# A minibinder for the helical face of a glutathione S-transferase

The binder covers a largely helical surface of a glutathione S-transferase from Pseudomonadota. The site joins the target's N-terminal helix, a band of nonpolar side chains from neighboring helices and its more polar C-terminal end, with a loop off to one side.

Target sequence: MAIWRYLEEHFPEKALLGRDAKEIALVAMWERRMDLNGFTPAMEAARNRAPGLVGRALPGPHAYDQIPALADRSLKRIDNFYDDLEEHLQASPFVVGDTFTVADITAFATVDFATAIGKPLPATHTAIRRWYDVVASRPSSLA

Starting binder, 64 residues: MSLFERLDEFLERRFGLPSSFFPEARLIRLAHSFYAEGEDEDEDEEINEEFLEFAKRWFDVNYQ

All structures and changes in binding described here are computed, and none is measured experimentally. Replacements are always in the binder, and each design is built on the best one so far, called the working design.

## Design 1

The binder's second helix takes asparagine in place of Pro23 and lysine in place of Ala31. The proline rests against target Phe39, Met43 and Phe113, and the alanine against target Trp4.

The binder with these replacements is predicted to fall far short of the starting design, which is kept. No reliable bound arrangement emerges. Both changes bring polar groups to nonpolar surfaces, so either could be responsible.

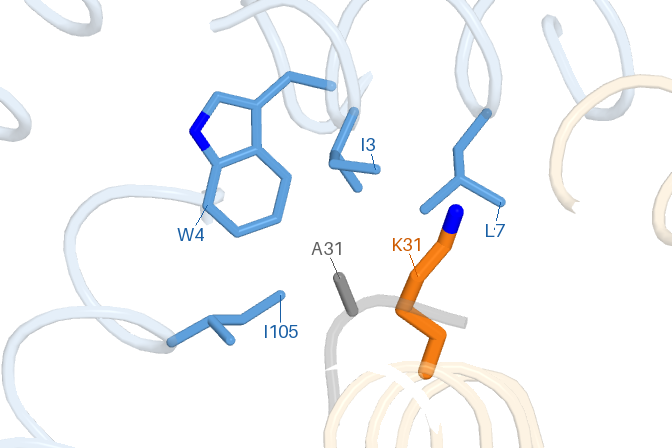
Lysine in place of Ala31, overlaid on the earlier pose near target Trp4 and Ile105, with the old side chain gray, the new one orange and target residues blue. Each close-up shows one of several predicted models, with close polar atoms joined by dashes; the text counts only contacts that most of the models share.

## Design 2

This design has aspartate in place of Glu24 and asparagine in place of Glu37. Glu24 lies against target Phe39 and Met43, while Glu37 forms a salt bridge with target Arg138 and hydrogen bonds with Lys14 and Ser140.

The variant's predicted binding trails that of the working design, and both glutamates stay. Asp24 only grazes its partners, and Asn37 bonds to target Lys14 alone. Shorter reach and the lost charge pair are plausible causes.

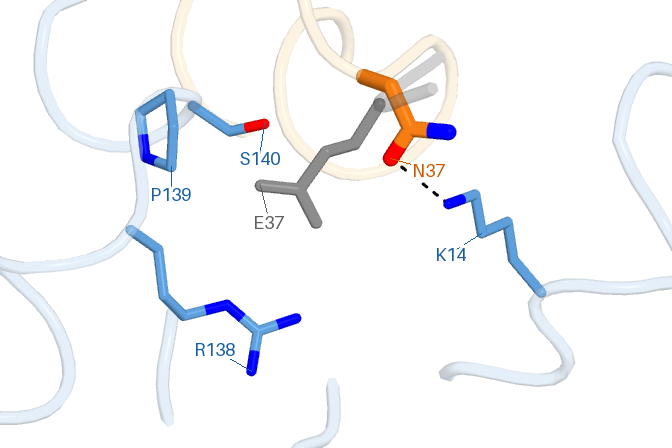
Asparagine in place of Glu37, with target Lys14, Arg138 and Ser140.

## Design 3

The replacements are lysine in place of Leu17, phenylalanine in place of Leu27 and tyrosine in place of Phe34. On the target, the first leucine meets Leu53 and Arg56, and the second Trp4 and Ile105. Binder Phe34 sits among target Phe100, Ile105, Arg138, Ser140 and Ser141.

The combination seems strongly unfavorable to predicted binding and is dropped. The binder cannot be placed with confidence. Crowding at position 27 or 34 is a possible cause, as is a positive charge beside target Arg56.

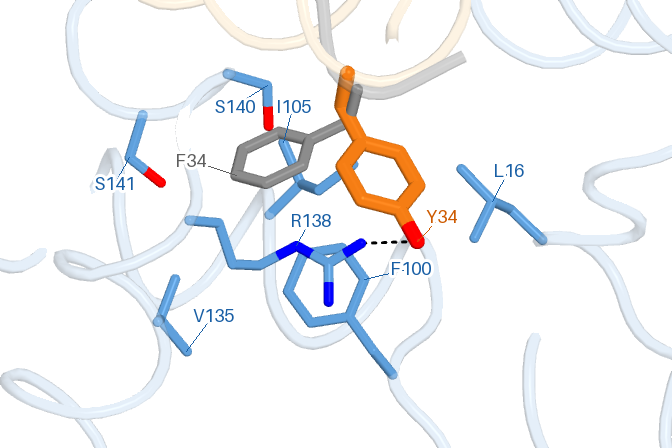
Tyrosine in place of Phe34, among target Phe100, Ile105 and Arg138.

## Design 4

Here the binder has glutamine in place of Ala31, leucine in place of Ile47 and leucine in place of Phe54. All face the target's N-terminal helix: the alanine touches Trp4, the isoleucine skims Tyr6 and His10, and the phenylalanine covers Ala2, Ile3 and Tyr6.

This binder is predicted to outbind the working design and takes over that role. Leu47 settles against target Tyr6, His10 and Phe11, Gln31 keeps target Trp4, and Leu54 keeps target Ile3 and Tyr6. Elsewhere, the backbone of binder Phe15 gains a hydrogen bond to target Arg56. Leucine's shape may suit position 47 better, though its contribution is not isolated.

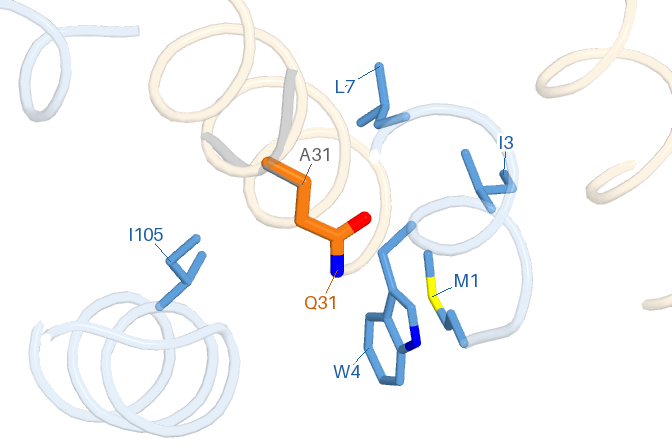
Glutamine in place of Ala31, near target Ile3, Trp4 and Leu7.

## Design 5

This design carries aspartate in place of Gly16 and phenylalanine in place of His32. The glycine, in a loop, has no lasting target contact, and the histidine leans on target Leu7.

The variant's computed binding surpasses that of the working design, so both replacements carry forward. Asp16 brushes target Arg56, and Phe32 stays on target Leu7. A nonpolar ring may suit that leucine better, and the acid may weakly attract the arginine.

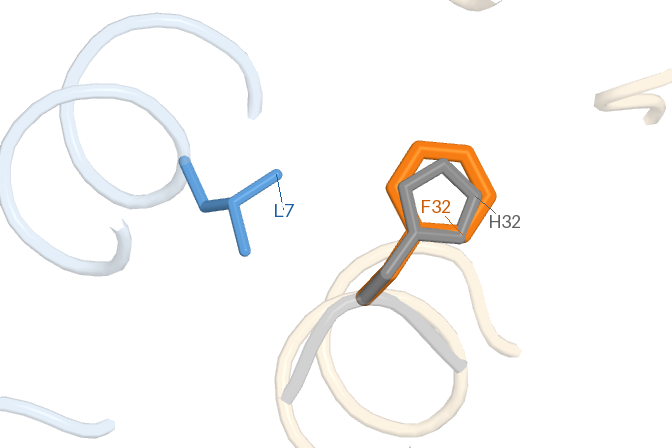
Phenylalanine in place of His32, beside target Leu7.

## Design 6

The third helix ends with histidine in place of Asn62 and phenylalanine in place of Tyr63. The asparagine just reaches target Pro59 and Gly60. The tyrosine rests on that proline and shares a backbone hydrogen bond with the glycine.

The pair seems inconsequential for predicted binding and is not adopted. His62 remains peripheral, and Phe63 reproduces the tyrosine's contacts, suggesting that the hydroxyl adds little.

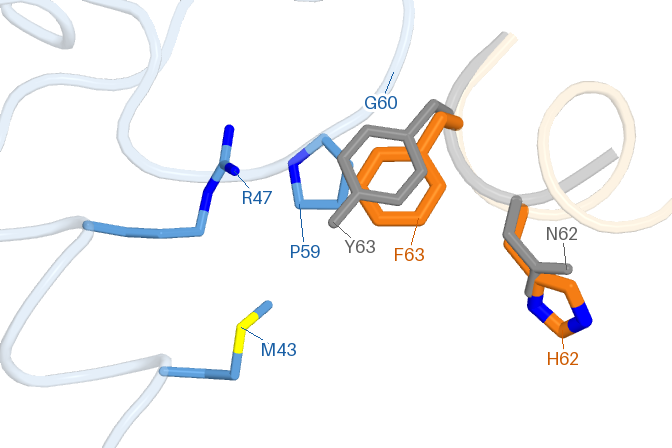
Phenylalanine in place of Tyr63 and histidine in place of Asn62, with target Pro59 and Gly60.

## Design 7

The replacements are valine in place of Leu30, aspartate in place of Ser33 and glutamine in place of Tyr63. Leu30 contacts target Ala109, Ser141 and Ala143, Ser33 bonds through its backbone to target Ser140, and Tyr63 engages target Pro59 and Gly60.

The binder with this set is expected to bind far more weakly than the working design, which stands. No dependable complex is predicted. Reduced nonpolar coverage or a charge held close to target Ser140 could explain the loss.

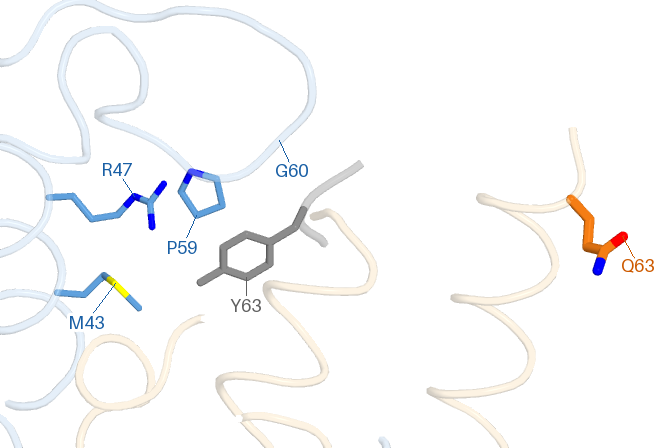
Glutamine in place of Tyr63, overlaid on the earlier pose near target Pro59 and Gly60.

## Design 8

This design has threonine in place of Ser33, isoleucine in place of Phe34 and valine in place of Leu54. The serine adjoins target Ser140, the phenylalanine spans from target Phe100 and Ile105 to Arg138, Ser140 and Ser141, and the leucine touches target Tyr6.

The variant's modelled binding falls far below the working design's, and it is set aside. Thr33 bonds to the backbone of target Ser140 and Val54 keeps its partner, but Ile34 loses target Arg138, Ser140 and Ser141. An underfilled pocket is a likely cost. All three new side chains also branch at the beta carbon, which helices tend to disfavor.

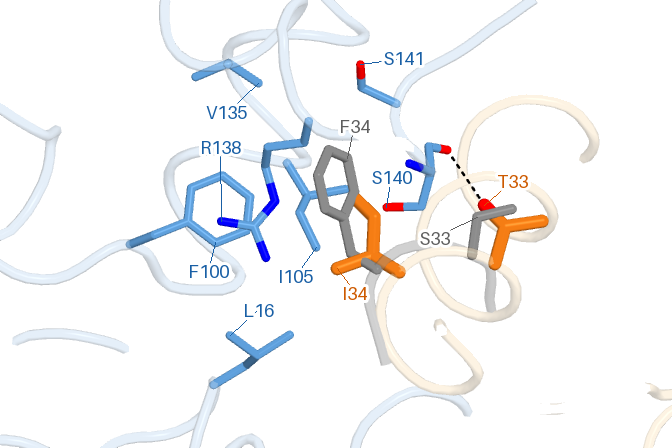
Isoleucine in place of Phe34 and threonine in place of Ser33, with target Phe100, Ile105 and Ser140.

## Design 9

The binder receives isoleucine in place of Gln31, leucine in place of Tyr35 and serine in place of Tyr63. Gln31 touches target Trp4, and Tyr63 target Pro59 and Gly60. Tyr35 nestles among target Trp4, Leu7, Phe11, Lys14 and Leu16 and hydrogen bonds to Glu8.

These replacements appear highly unfavorable to computed binding, and none is kept. Ile31 adds target Ile105, but Leu35 loses target Trp4 and Glu8, and Ser63 scarcely reaches the target loop. Removing the aromatic rings probably costs more than the added contact returns.

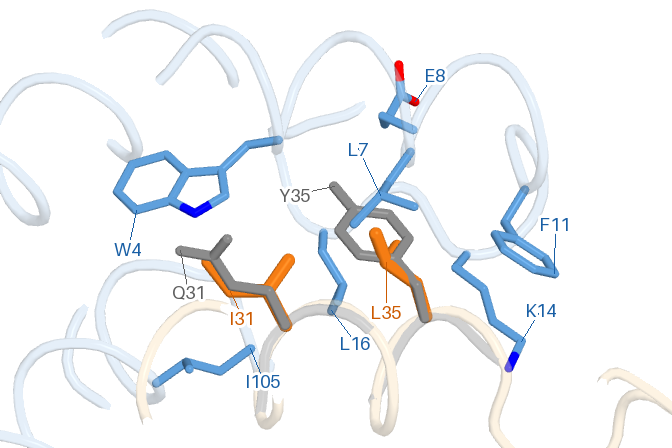
Leucine in place of Tyr35 and isoleucine in place of Gln31, with target Trp4, Glu8 and Ile105.

## Design 10

The second helix has methionine in place of Leu27 and isoleucine in place of Leu30. The first leucine meets target Ile105, and the second target Ala109, Ser141 and Ala143.

This binder is predicted to underperform the working design by a wide margin, so both leucines remain. Met27 moves to target Phe39, Thr106 and Ala109, and Ile30 to target Ile105 and Phe108. Binder Arg26 loses its hydrogen bond to target Ser141. Since both replacements are nonpolar, shape seems to matter here beyond hydrophobicity.

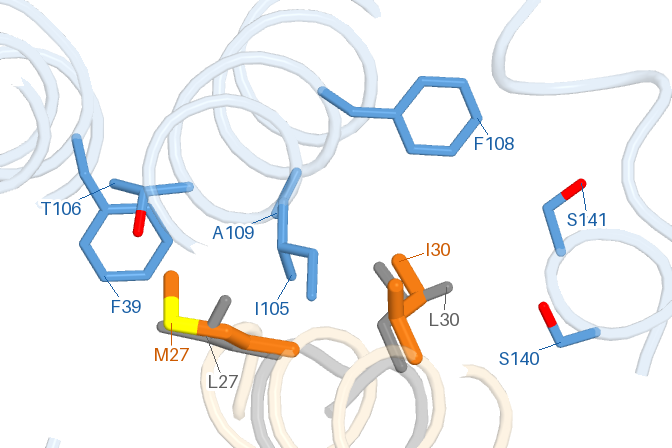
Isoleucine in place of Leu30 and methionine in place of Leu27, with target Phe39, Ile105 and Ala109.

## Design 11

This design combines isoleucine in place of Leu27, valine in place of Leu30 and leucine in place of Gln64. The original leucines cover the patch around target Ile105 and Ala109, while the glutamine lightly contacts target Gly60 and Pro61.

The variant's predicted binding is much poorer than the working design's, and it is discarded. Its placement is too uncertain to show contacts. Beta branching at positions 27 and 30 may disturb the helix or its fit.

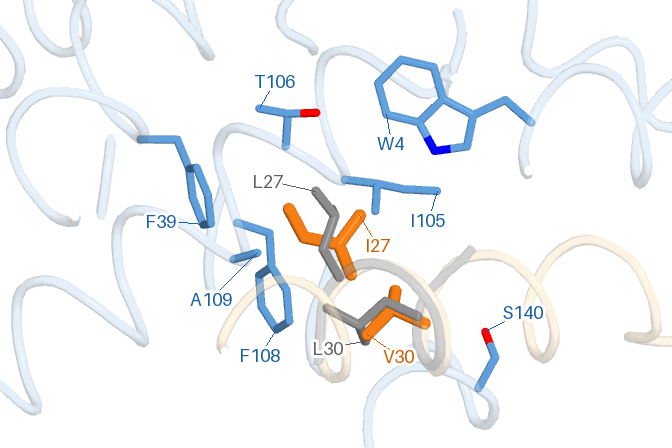
Isoleucine in place of Leu27 and valine in place of Leu30, near target Ile105, Phe108 and Ala109.

## Design 12

The replacements are isoleucine in place of Leu17, which lies against target Leu53 and Arg56, and aspartate in place of Ser33, which adjoins target Ser140.

The pair seems very unfavorable to modelled binding and is not retained. Both new residues keep the old contacts, although binder Tyr35 loses target Trp4. The contacts do not explain so large a drop; partly burying aspartate's charge is one possibility.

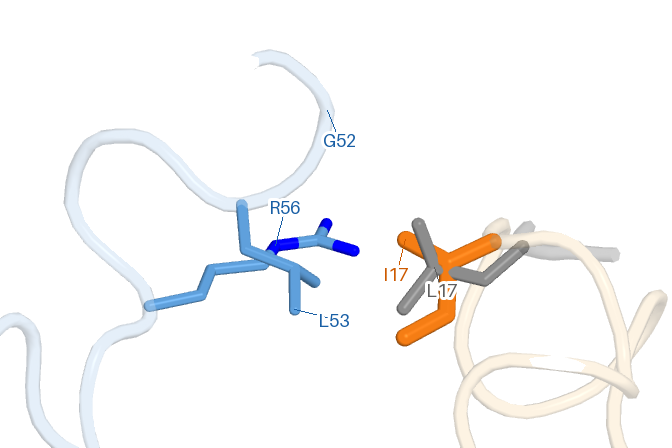
Isoleucine in place of Leu17, with target Gly52, Leu53 and Arg56.

## Design 13

The binder carries tryptophan in place of Phe15, methionine in place of Phe51 and phenylalanine in place of Asn62. Phe15 bonds through its backbone to target Arg56, Phe51 covers target Ile3 and Leu7, and Asn62 skims target Pro59 and Gly60.

This binder is expected to underperform the working design, which is unchanged. Trp15 loses the hydrogen bond, Met51 trades target Ile3 for Tyr6, and Phe62 gains a backbone bond with target Gly60. The losses may outweigh that gain.

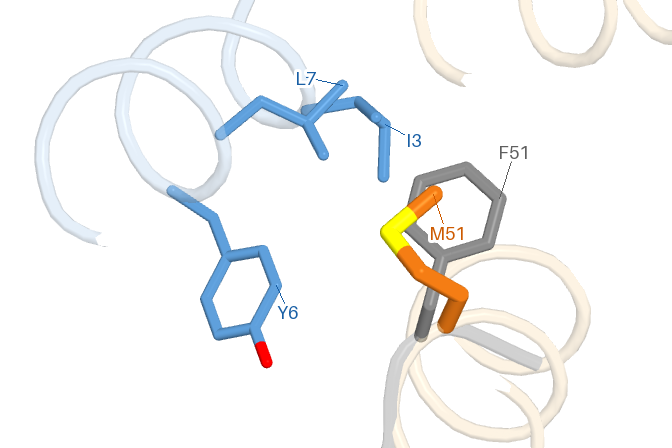
Methionine in place of Phe51, with target Ile3, Tyr6 and Leu7.

## Design 14

This design has histidine in place of Ser33 and leucine in place of Glu50. The serine sits against target Ser140, and the glutamate lies along target Tyr6 and hydrogen bonds to it.

The variant's computed binding lags far behind the working design's, and neither replacement is kept. His33 holds target Ser140 and adds Ala143, while Leu50 loses the hydrogen bond and most of its contact. That missing bond, extra bulk at position 33, or both may be responsible.

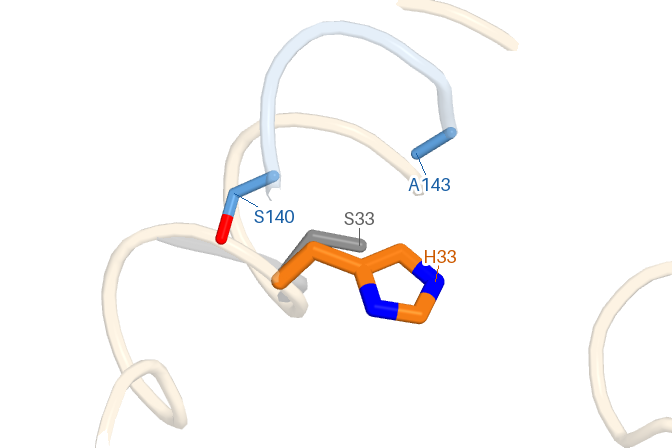
Histidine in place of Ser33, beside target Ser140 and Ala143.

## Design 15

The binder's C-terminal end takes glutamine in place of Asn62 and glycine in place of Gln64. Both original residues make only glancing contact with the target loop from Pro59 to Pro61.

The pair seems favorable to predicted binding and joins the working design. Gln62 forms a backbone-to-backbone hydrogen bond with target Gly60, while Gly64 grazes target Pro61. The benefit may be indirect, with the altered end letting the main chain settle against the loop.

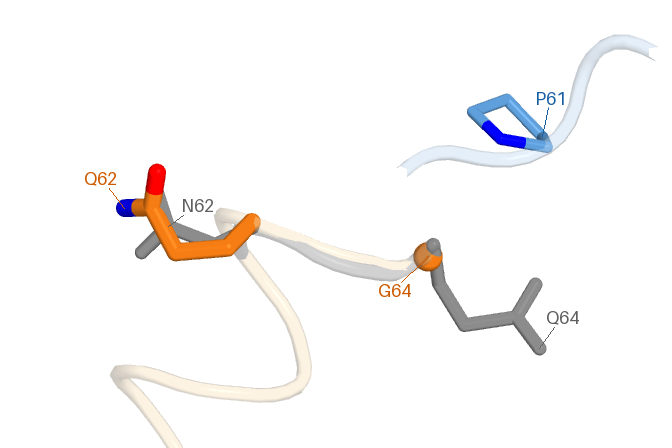
Glutamine in place of Asn62 and glycine in place of Gln64, near target Pro61.

## Design 16

The replacements are glutamate in place of Asp16, which brushes target Arg56, and proline in place of Ala36, which touches target Phe11 from the end of the second helix.

The binder with this pair is predicted to bind far less well than the working design and is dropped. Both positions keep their contacts, but binder Tyr35 loses its backbone hydrogen bond to target Lys14. Proline lacks an amide hydrogen and may distort this helical turn, though it is not tested alone.

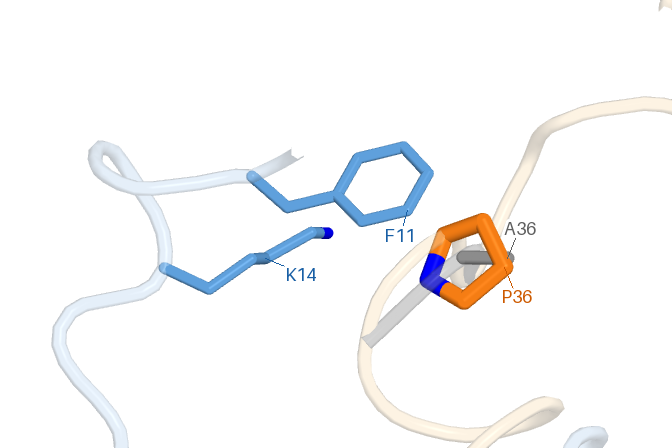
Proline in place of Ala36, with target Phe11 and Lys14.

## What the target wants from a binder

Design 15 is the best overall, with a confidently modelled interface and predicted binding far above that of the start. It carries Asp16, Gln31, Phe32, Leu47, Leu54, Gln62 and Gly64.

Final sequence: MSLFERLDEFLERRFDLPSSFFPEARLIRLQFSFYAEGEDEDEDEELNEEFLELAKRWFDVQYG

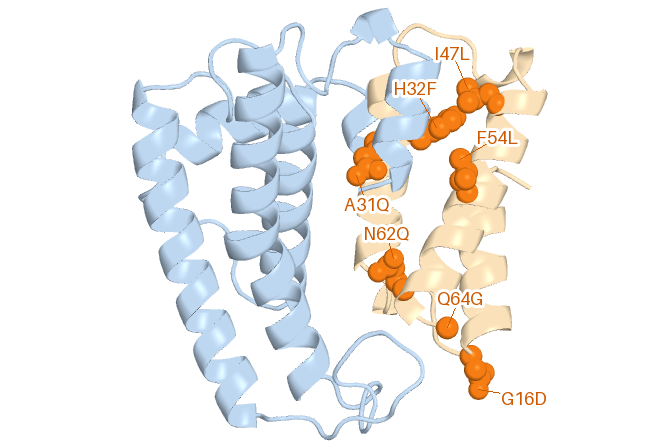
The whole final complex, with the target pale blue, the binder pale orange and side chains that differ from the start as orange spheres.

The predictions favor an interface carried by the binder's second helix, although every design changes several residues and individual preferences are inferred. Leucines at 27 and 30 suit the patch around target Ile105 and Ala109. Phenylalanine at 34 fills the pocket by target Phe100, tyrosine at 35 reaches target Trp4 and Glu8, and a small serine at 33 fits beside target Ser140. Binder Pro23 and Glu24 cover target Phe39 and Met43. Salt bridges flank this core, from binder Glu37 to target Arg138 and from binder Arg26, never varied, to target Asp112.

The predicted gains come mostly around that core. Against the target's N-terminal helix, the favored binder has Gln31, Phe32, Leu47 and Leu54, and retains Glu50 and Phe51. Along the target loop, it has Asp16, a backbone hydrogen bond from Gln62, an aromatic ring at 63 and Gly64.

The predictions disfavor combinations that put beta-branched residues at 27, 30 or 34, add charge or bulk at 33, or remove the ring at 35. The same holds for those that shorten the glutamates at 24 and 37, or introduce lysine at 31 or proline at 36.